The target is a Sigma-70 family RNA polymerase sigma factor from Clostridia, or possibly one domain of it.

Target sequence: MEDHKIIKLLWQRADSAIDALAKTFGKRLMSIAMNILGVRQDAEESVNDTYLAVWNTVPPKKPEPLAGYVYATGRNISLDRLKYNTAEKRDSRYDVSIDELAYCIPAPALEETVDARELGLAINRFLGTLNADNRALFLRRYWFGDPVQSIARDLGLRENAASVRLGRLRTQLREYLIKEGYVDE

Starting minibinder: ERERERERERLREEAEEAIEQLKERFGEKNPSIRKVARSLLKALESDSIAAFLIVRFLIRVLAAILD

Predicted starting complex, target first:
């Protein structure tokens, strides 16, 4: 369904607006929420909260493009929920895709944000080439800020083994980003 | 809500400081880093927790590979 038709339904306070949002954006919203939260029930609740947030803010907002607003809202709601689920922070949610997170960067500032978005996409491509253990190790260290000792303990590694592996990943990423033109040298 | 607003402000301040530190440490010899830092500062204008977390992640990664 076209964005202007959905916005019209929202401004009319038509109940069918929620169905239109779900049909148009639901698959992508669910993917975003699953990548952040890792638990289907939490992701479903986050997606439903996204529909309500759009319903409650349109009107009076007139977002252009609507898709950008919807996906940014959904990403923000999932990230907020992740914060309050502190005990689950370190489990399957370490597979968060940076692509899904990068879509929250404002679209209207394309020229000013293009380099950051493209860098995030390149890092995400690199993470996609890693096996699950190495990807989790990297994200725990640099996304979640976990100490190497804690990561090593949870993965059954000695601390120096985890440090050596992280060092190799950093070297590989540096070489990748230089080849792709994002880092000098 | 009030808790969310305080956390948003804390994350924004953290991200801004991290960008300035990245520029200070690596910006003189790395034109690409100065360019990325400008882009990251603009991204903070979204005033969203997600943007602040993404910026924090990118800074942590860049600092780690340039160090």
């Amino acid at each position: 369904m076209e964005d202007h038709k959905i916005i019209k339904l929202l401004w009319q306070r038509a109940d069918s607006a929620i169905d239109a949002l779900a049909k148009t954006f639901g698959k992508r919203l669910m993917s975003i929420a699953m990548n952040i939260l890792g638990v289907r029930q939490d992701a479903e609740e986050s997606v439903n909260d996204t529909y309500l947030a759009v319903w409650n803010t349109v009107p009076p907002k007139k977002p252009e493009p609507l898709a950008g607003y919807v996906y940014a809202t959904g990403r923000n709601i999932s990230l907020d929920r992740l914060k309050y689920n502190t005990a689950e922070k370190r489990d399957s949610r370490y597979d968060v895709s940076i692509d899904e997170l990068a879509y929250c960067i404002p679209a209207p500032a394309l020229e000013e944000t293009v380099d950051a978005r493209e860098l995030g996409l390149a890092i995400n491509r690199f993470l996609g080439t890693l096996n699950a253990d190495n990807r989790a190790l990297f994200l725990r260290r640099y996304w979640f800020g976990d100490p190497v000792q804690s990561i090593a303990r949870d993965l059954g590694l000695r601390e120096n083994a985890a440090s050596v592996r992280l060092g190799r990943l950093r070297t590989q990423l540096r070489e990748y980003l230089i080849k792709e033109g994002y880092v000098d040298e | 809500e009030r808790e969310r607003e305080r956390e948003r402000e804390r994350l924004r301040e953290e991200a801004e400081e991290a960008i300035e530190q990245l520029k200070e440490r690596f910006g003189e010899k790395n034109p690409s880093i100065r360019k990325v830092a400008r882009s990251l500062l603009k991204a903070l204008e979204s005033d969203s927790i997600a943007a602040f977390l993404i910026v924090r992640f990118l800074i942590r990664v860049l600092a780690a590979i340039l160090d």

All structures and binding outcomes here are computed predictions, and none has been measured.

## Positions 7, 42 and 60

What happens when the binder takes on Glu7Trp, Lys42Asn and Arg60Leu? Glu7 has no stable contact, Lys42 rests against the target's Thr113, and Arg60 hydrogen-bonds to the backbone of the target's Tyr142 and Trp143.

The design is predicted to bind more weakly, so the starting sequence remains the working design. The binder shifts, Trp7 and Asn42 find no partner, and Leu60 only grazes Tyr142. A leucine side chain cannot donate hydrogen bonds, which may explain the loss.

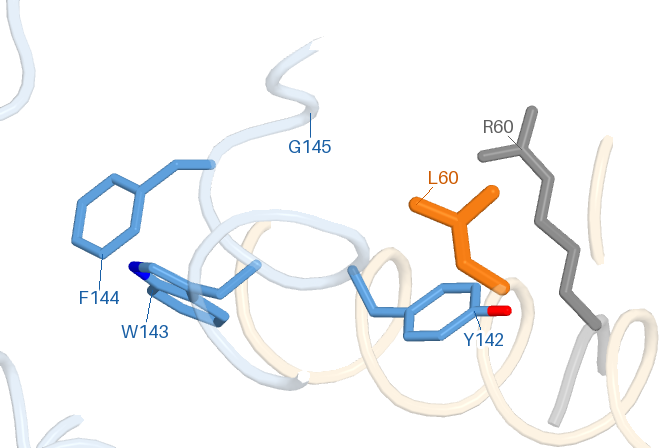
Arg60Leu is shown with the old side chain in gray, the new one in orange, and target residues Tyr142, Trp143, Phe144 and Gly145 in blue. Dashes in these pictures mark polar contacts in a single prediction; the text follows the consensus of the predictions, so the two can differ.

## Positions 46, 50 and 57

Ser46 touches the target's Pro106, and Ala50 its Cys104. Phe57 sits among target residues Ile98, Ile123, Phe138, Leu139, Tyr142 and Trp143. How do Ser46Ala, Ala50Phe and Phe57Asn fare?

Predicted binding is much weaker. The binder moves, Ala46 and Phe50 lack contacts, and Asn57 keeps only Trp143, hydrogen-bonding to its backbone. A small polar amide is probably a poor substitute for a ring in such a hydrophobic pocket.

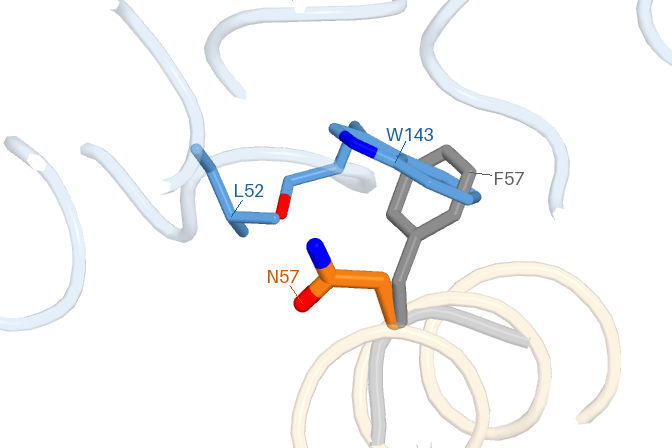
Phe57Asn appears with target Leu52 and Trp143, the old binder overlaid on the new pose.

## Positions 1, 53 and 56

Glu1 makes no lasting contact, Leu53 leans on the target's Trp143, and Arg56 just brushes it. What do Glu1Phe, Leu53Ile and Arg56Lys do?

The design is predicted to bind about as tightly as before and is not kept. In a shifted pose, Ile53 retains Trp143 and adds the target's Asn48 and Leu52, while Phe1 and Lys56 stay free. An equally large hydrophobic side chain seems acceptable at 53.

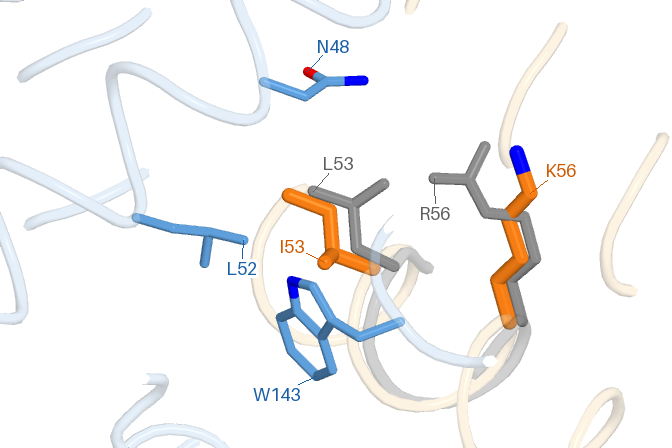
Leu53Ile and Arg56Lys are overlaid near target Asn48, Leu52 and Trp143.

## Positions 40, 43 and 53

Now consider Leu40Ala, Ala43Lys and Leu53Lys. Leu40 meets the target's Ala116, Ala43 skims its Ile105, Pro106 and Thr113, and Leu53 lies against its Trp143. Which way does the prediction go?

This design is expected to bind far more weakly. The pose changes, Ala40 hardly reaches Ala116, and Lys43 gains no firm contact, though Lys53 still meets Trp143. Trimming one leucine and putting a charge in place of another may both cost hydrophobic burial.

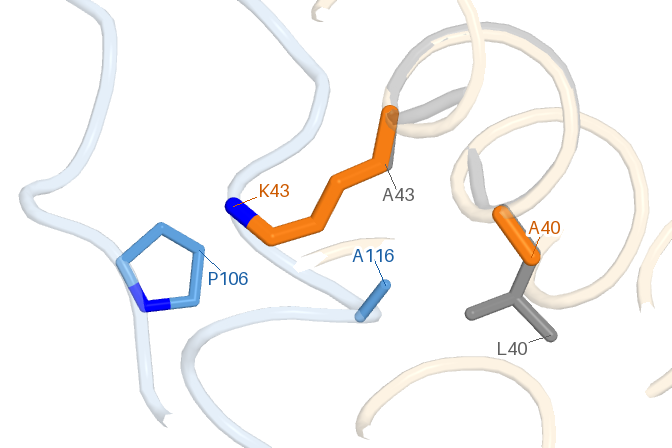
Ala43Lys and Leu40Ala are overlaid beside target Pro106 and Ala116.

## Positions 54, 57 and 62

On the binder's third helix, Ile54 contacts the target's Leu101 and Trp143, Phe57 occupies the hydrophobic pocket, and Leu62 touches the target's Leu119. What follows from Ile54Val, Phe57Tyr and Leu62Trp?

The model predicts much weaker binding and cannot place the binder reliably. Tyrosine's hydroxyl might be unwelcome in the pocket, or tryptophan too bulky at 62, but these are guesses.

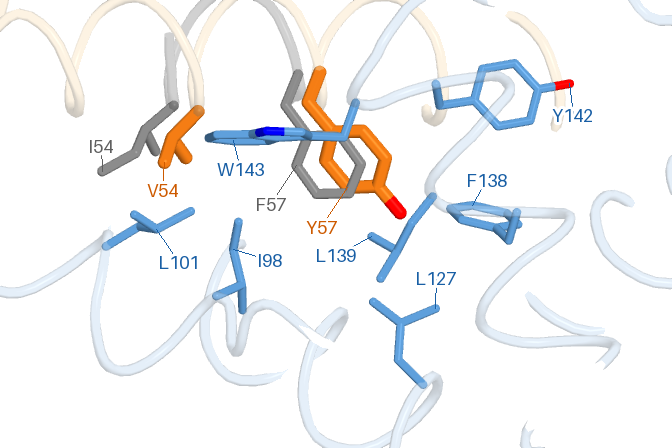
Phe57Tyr and Ile54Val are laid onto the earlier pose among target Ile98, Leu101, Phe138, Tyr142 and Trp143.

## Positions 4, 46 and 57

What about Arg4Tyr, Ser46Asn and Phe57Leu? Arg4 has no regular partner, Ser46 adjoins the target's Pro106, and Phe57 fills the pocket.

The result is predicted to bind far more weakly. As the binder repositions, Tyr4 reaches the target's Ala22 and Lys23, and Asn46 hydrogen-bonds to the backbone of its Ala109. Leu57, however, holds only Trp143. Being hydrophobic is apparently not enough here, and the ring's size and flat shape may matter.

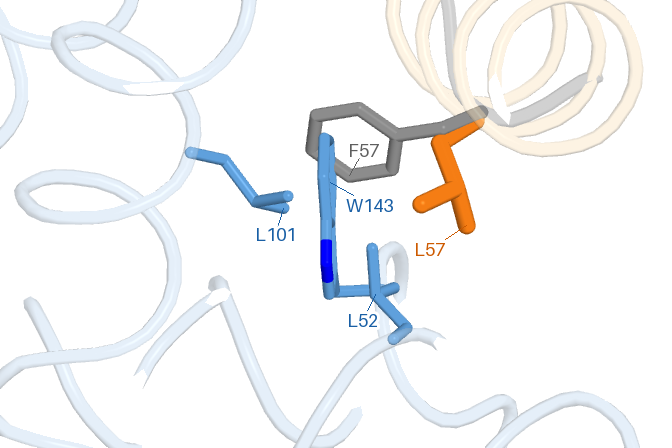
Phe57Leu is shown with target Leu52, Leu101 and Trp143, the old binder overlaid on the new pose.

## Positions 42, 64 and 65

Lys42 touches the target's Thr113, and Ala64 its Tyr142 and Arg170. Ile65 lies along its Arg170, Leu173 and Arg174, with a hydrogen bond from its own backbone to Arg174. How does the complex respond to Lys42Gln, Ala64Val and Ile65Phe?

Binding is computed to be much weaker, with no dependable arrangement of the two chains. Enlarging two neighbors together could crowd the end of the helix against the target.

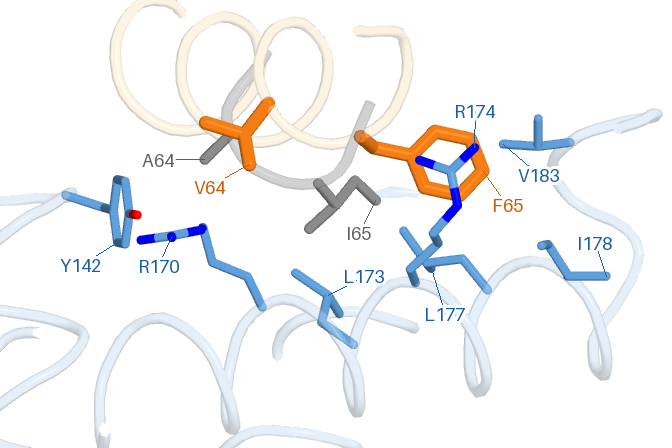
Ile65Phe and Ala64Val are drawn near target Tyr142, Arg170, Leu173 and Arg174.

## Positions 36, 57 and 65

Suppose we make Val36Trp, Phe57Trp and Ile65Trp. Val36 only skims the target's Leu119, Phe57 is in the pocket, and Ile65 meets the target's Arg170, Leu173 and Arg174. What do three tryptophans do?

The design is predicted to bind much more weakly, and its placement is uncertain. Tryptophan offers a large surface but needs room, which one or more of these sites may lack.

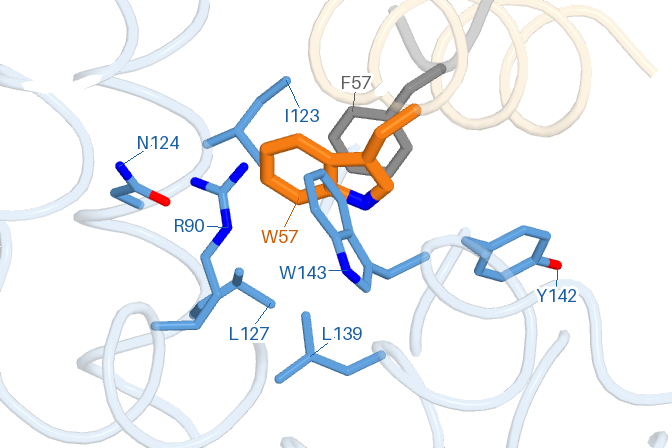
Phe57Trp is shown among target Ile123, Leu127, Leu139, Tyr142 and Trp143.

## Positions 4, 40 and 62

Arg4 is unengaged, while Leu40 and Leu62 contact the target's Ala116 and Leu119, respectively. Where do Arg4Ile, Leu40Val and Leu62Met lead?

They lead to far weaker predicted binding. Ile4 stays free, Met62 keeps Leu119, and Val40 all but loses Ala116, as alanine did. Position 40 may need leucine's reach. Yet the binder's Ser32 and Ser39 gain hydrogen bonds, so the contacts do not fully explain the drop.

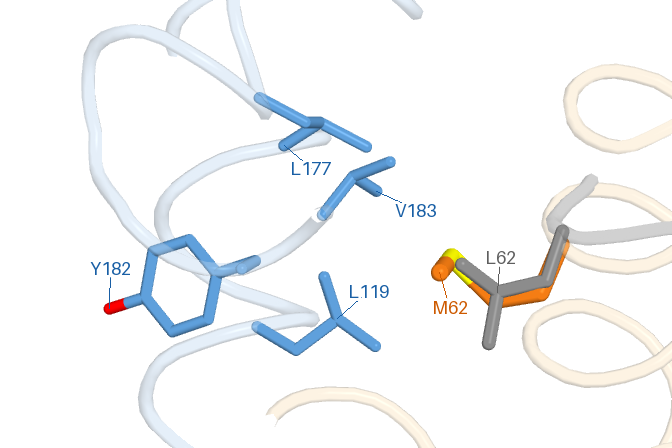
Leu62Met appears beside target Leu119, Leu177, Tyr182 and Val183.

## Positions 39, 64 and 65

Ser39 nestles against the target's Asp115 and Ala116, hydrogen-bonding to the latter's backbone. Ala64 and Ile65 share the target's Arg170. What is the effect of Ser39Asn, Ala64Asp and Ile65Trp?

The modelled binding is much weaker, and no trustworthy pose emerges. Aspartate could in principle pair with Arg170, but all three side chains grow, and crowding may outweigh any attraction.

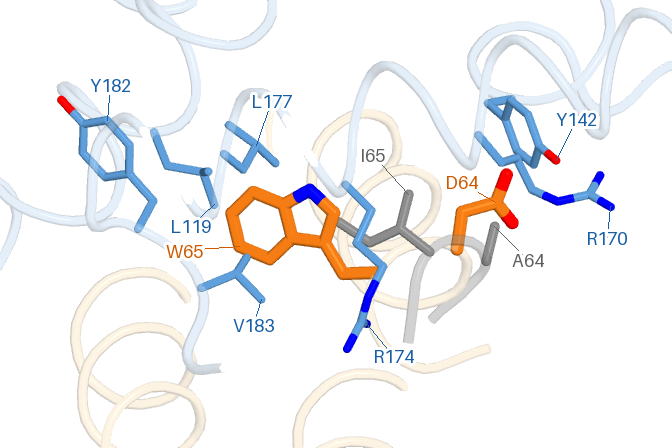
Ile65Trp and Ala64Asp are laid onto the earlier pose near target Tyr142, Arg170, Arg174 and Leu177.

## Positions 4, 53 and 62

How would you rate Arg4Pro, Leu53Val and Leu62Lys? Arg4, in the first helix, has no steady partner, Leu53 touches the target's Trp143, and Leu62 its Leu119.

This one is predicted to bind far more weakly, with its position left in doubt. Proline can disrupt a helix, valine shortens a hydrophobic contact, and lysine brings charge to a nonpolar one. Any of these could contribute.

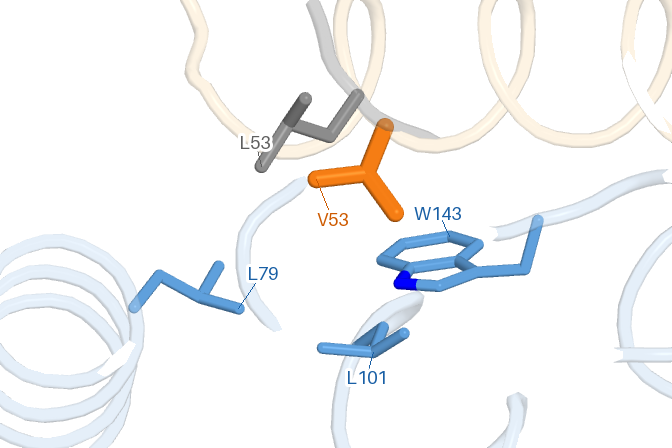
Leu53Val is laid onto the earlier pose with target Leu79, Leu101 and Trp143.

## Positions 11, 35 and 50

Leu11 makes no stable target contact, Lys35 lies against the target's Asp115, and Ala50 against its Cys104. What comes of Leu11Tyr, Lys35Tyr and Ala50Met?

Predicted binding is essentially unchanged, and the working design stays. Tyr11 is free, Tyr35 makes only glancing contacts, and Met50 reaches both Cys104 and the target's Trp143. The binder shifts, and its Ser32 loses the hydrogen bonds to the target's Asp184, so gains and losses may cancel.

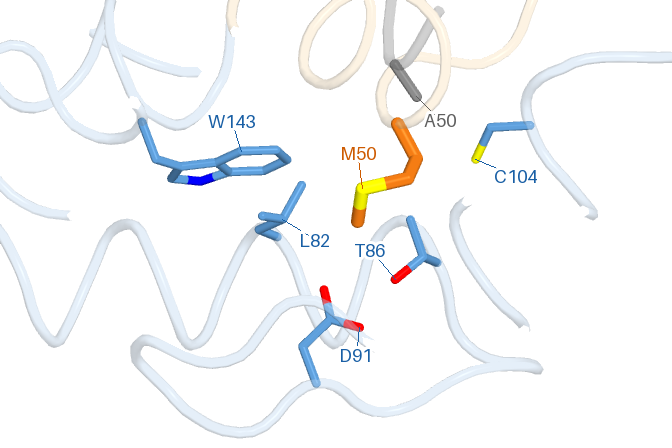
Ala50Met is overlaid near target Leu82, Thr86, Cys104 and Trp143.

## Positions 7, 62 and 66

Take Glu7Tyr, Leu62Tyr and Leu66Val. Glu7 is unengaged, Leu62 meets the target's Leu119, and Leu66 brushes its Arg174 and Val183. What should we expect?

The design is predicted to bind more weakly. In an altered pose, Tyr7 remains free, Tyr62 keeps Leu119 and hydrogen-bonds to the backbone of the target's Tyr182, and both Tyr62 and Val66 touch Val183. These added contacts leave the decline unexplained.

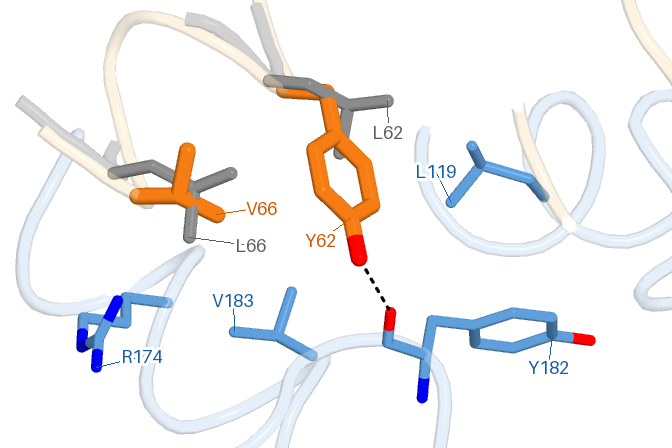
Leu62Tyr and Leu66Val are overlaid beside target Leu119, Arg174, Tyr182 and Val183.

## Positions 48, 57 and 61

The binder's Ser48 sits in a loop without a partner. Phe57 and Val61 share the target's Ile123, Phe138 and Tyr142. What happens with Ser48Lys, Phe57Met and Val61Tyr?

Much weaker binding is predicted, without a credible pose. Flexible methionine may not fill the pocket as phenylalanine does, and tyrosine may be too large for valine's place one turn along.

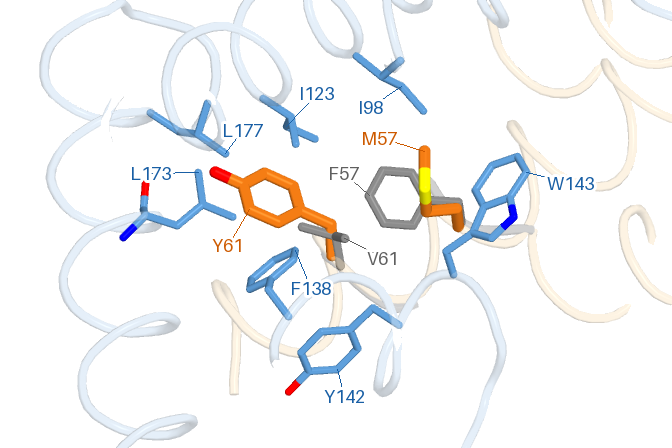
Phe57Met and Val61Tyr are laid onto the earlier pose among target Ile98, Ile123, Phe138, Tyr142 and Trp143.

## Positions 32, 42 and 50

Ser32 hydrogen-bonds to the target's Asp184 through both backbone and side chain, Lys42 touches its Thr113, and Ala50 its Cys104. How do Ser32Asn, Lys42Glu and Ala50Glu fare?

The design is predicted to bind more tightly and becomes the working design. Asn32 now contacts the target's Val114 and Tyr182 and hydrogen-bonds to the backbone of its Gly181. Glu42 is free, while Glu50 adds the target's Leu101. The binder shifts, settling Val36 against the target's Ala116 and Leu119. Better seating of the second helix may be responsible, though no single mutation can be credited.

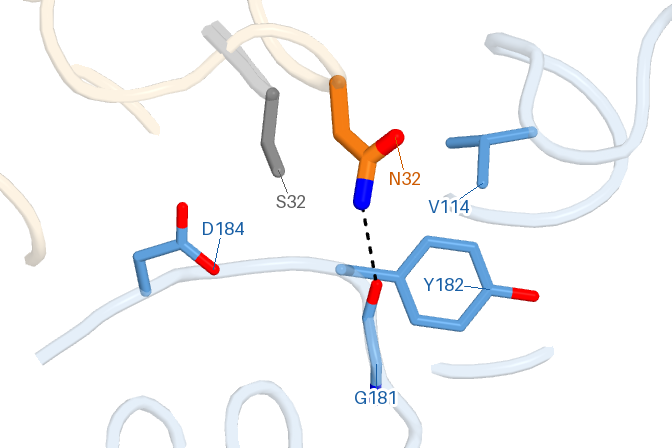
Ser32Asn is shown with target Val114, Gly181, Tyr182 and Asp184.

## Positions 25, 32 and 67

From this new working design, what do Arg25Tyr, Asn32Gly and Asp67Gln do? Arg25 and Asp67 have no steady partners, while Asn32 engages the target's Val114, Gly181 and Tyr182.

The predicted binding weakens, and the mutations are dropped. Tyr25 and Gln67 stay free, and Gly32 merely grazes Tyr182. Without a side chain, glycine probably cannot secure this end of the helix.

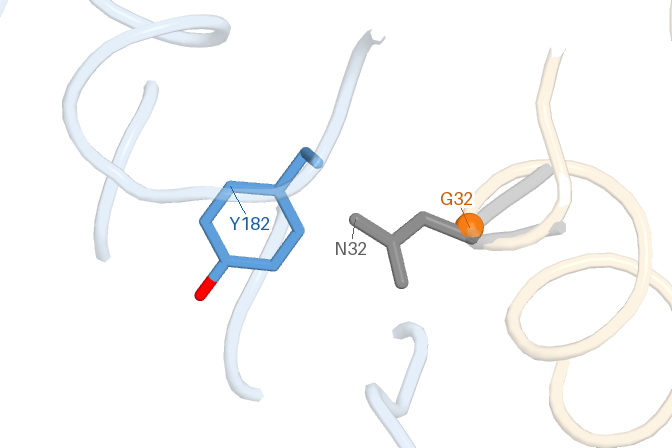
Asn32Gly appears beside target Tyr182, the old binder overlaid on the new pose.

## Positions 14, 36 and 67

Val36 now contacts the target's Asp115, Ala116 and Leu119, while Glu14 and Asp67 are unengaged. What is the result of Glu14Asp, Val36Ile and Asp67Gln?

Tighter binding is predicted, and all three mutations enter the working design. Ile36 keeps valine's partners and adds the target's Val114, while Asp14 and Gln67 make no stable contact. One extra carbon may fill a gap where tryptophan was perhaps too much, although Val36Ile is not tested alone.

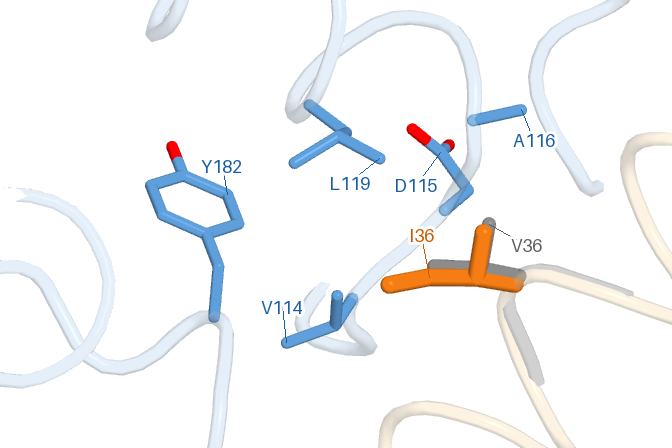
Val36Ile is drawn among target Val114, Asp115, Ala116, Leu119 and Tyr182.

## Positions 22, 28 and 32

The binder's Leu22 and Glu28 lie in its first helix without steady target contacts, and Asn32 holds the target's Val114, Gly181 and Tyr182. What about Leu22Ala, Glu28Pro and Asn32Gly?

This design is expected to bind much more weakly, with no reliable placement, and is set aside. Glycine again removes the asparagine side chain, and the other two mutations may unsettle the binder's own fold.

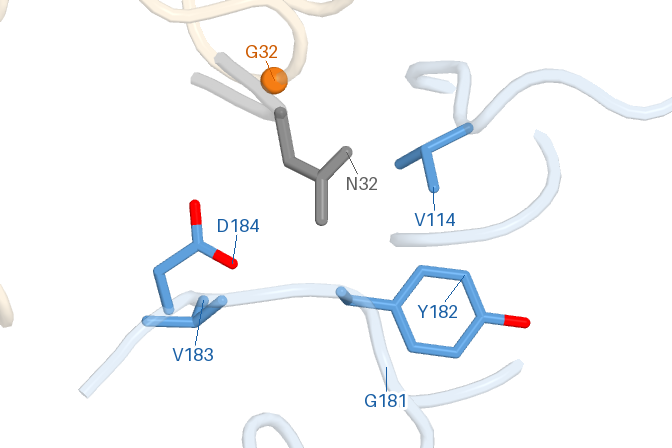
Asn32Gly is laid onto the earlier pose near target Val114, Gly181, Tyr182 and Asp184.

## What the target wants

The best design carries Glu14Asp, Ser32Asn, Val36Ile, Lys42Glu, Ala50Glu and Asp67Gln. It is predicted to bind much more tightly than the start, with a confidently modelled interface.

Final sequence: ERERERERERLREDAEEAIEQLKERFGEKNPNIRKIARSLLEALESDSIEAFLIVRFLIRVLAAILQ

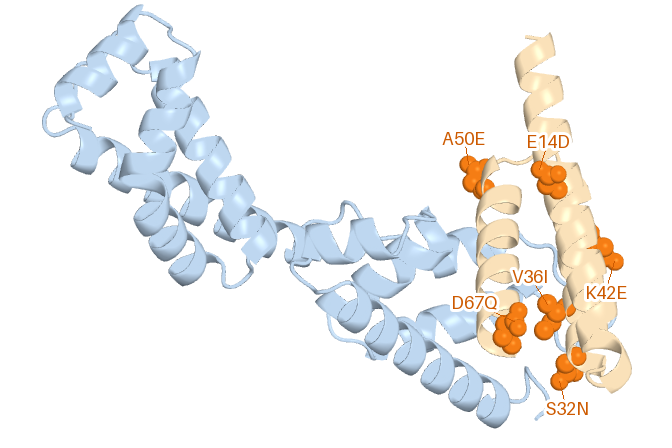
The final complex shows the target in pale blue, the binder in pale orange, and side chains that differ from the start as orange spheres.

The predictions favor a hydrophobic third helix centered on Phe57, in the pocket lined by the target's Ile98, Ile123, Phe138, Leu139, Tyr142 and Trp143. Around it, they favor leucine or isoleucine at 53, the medium-sized Ile54, Val61, Leu62 and Ile65, a small Ala64, and Arg60 to hydrogen-bond with the target's backbone.

Along the target's stretch from Val114 to Leu119, they favor Ile36, a small polar Ser39 and the full length of Leu40, with Asn32 reaching across to the target's Gly181. Position 50 accepts longer, flexible side chains, and 42 need not touch the target.

The predictions argue against replacing Phe57 or Leu62, shortening Leu40, placing glycine at 32, putting large rings at 61 or 65, and adding proline to the first helix. Because the mutations come in groups, these preferences are inferences, best supported where several designs agree, as at Phe57.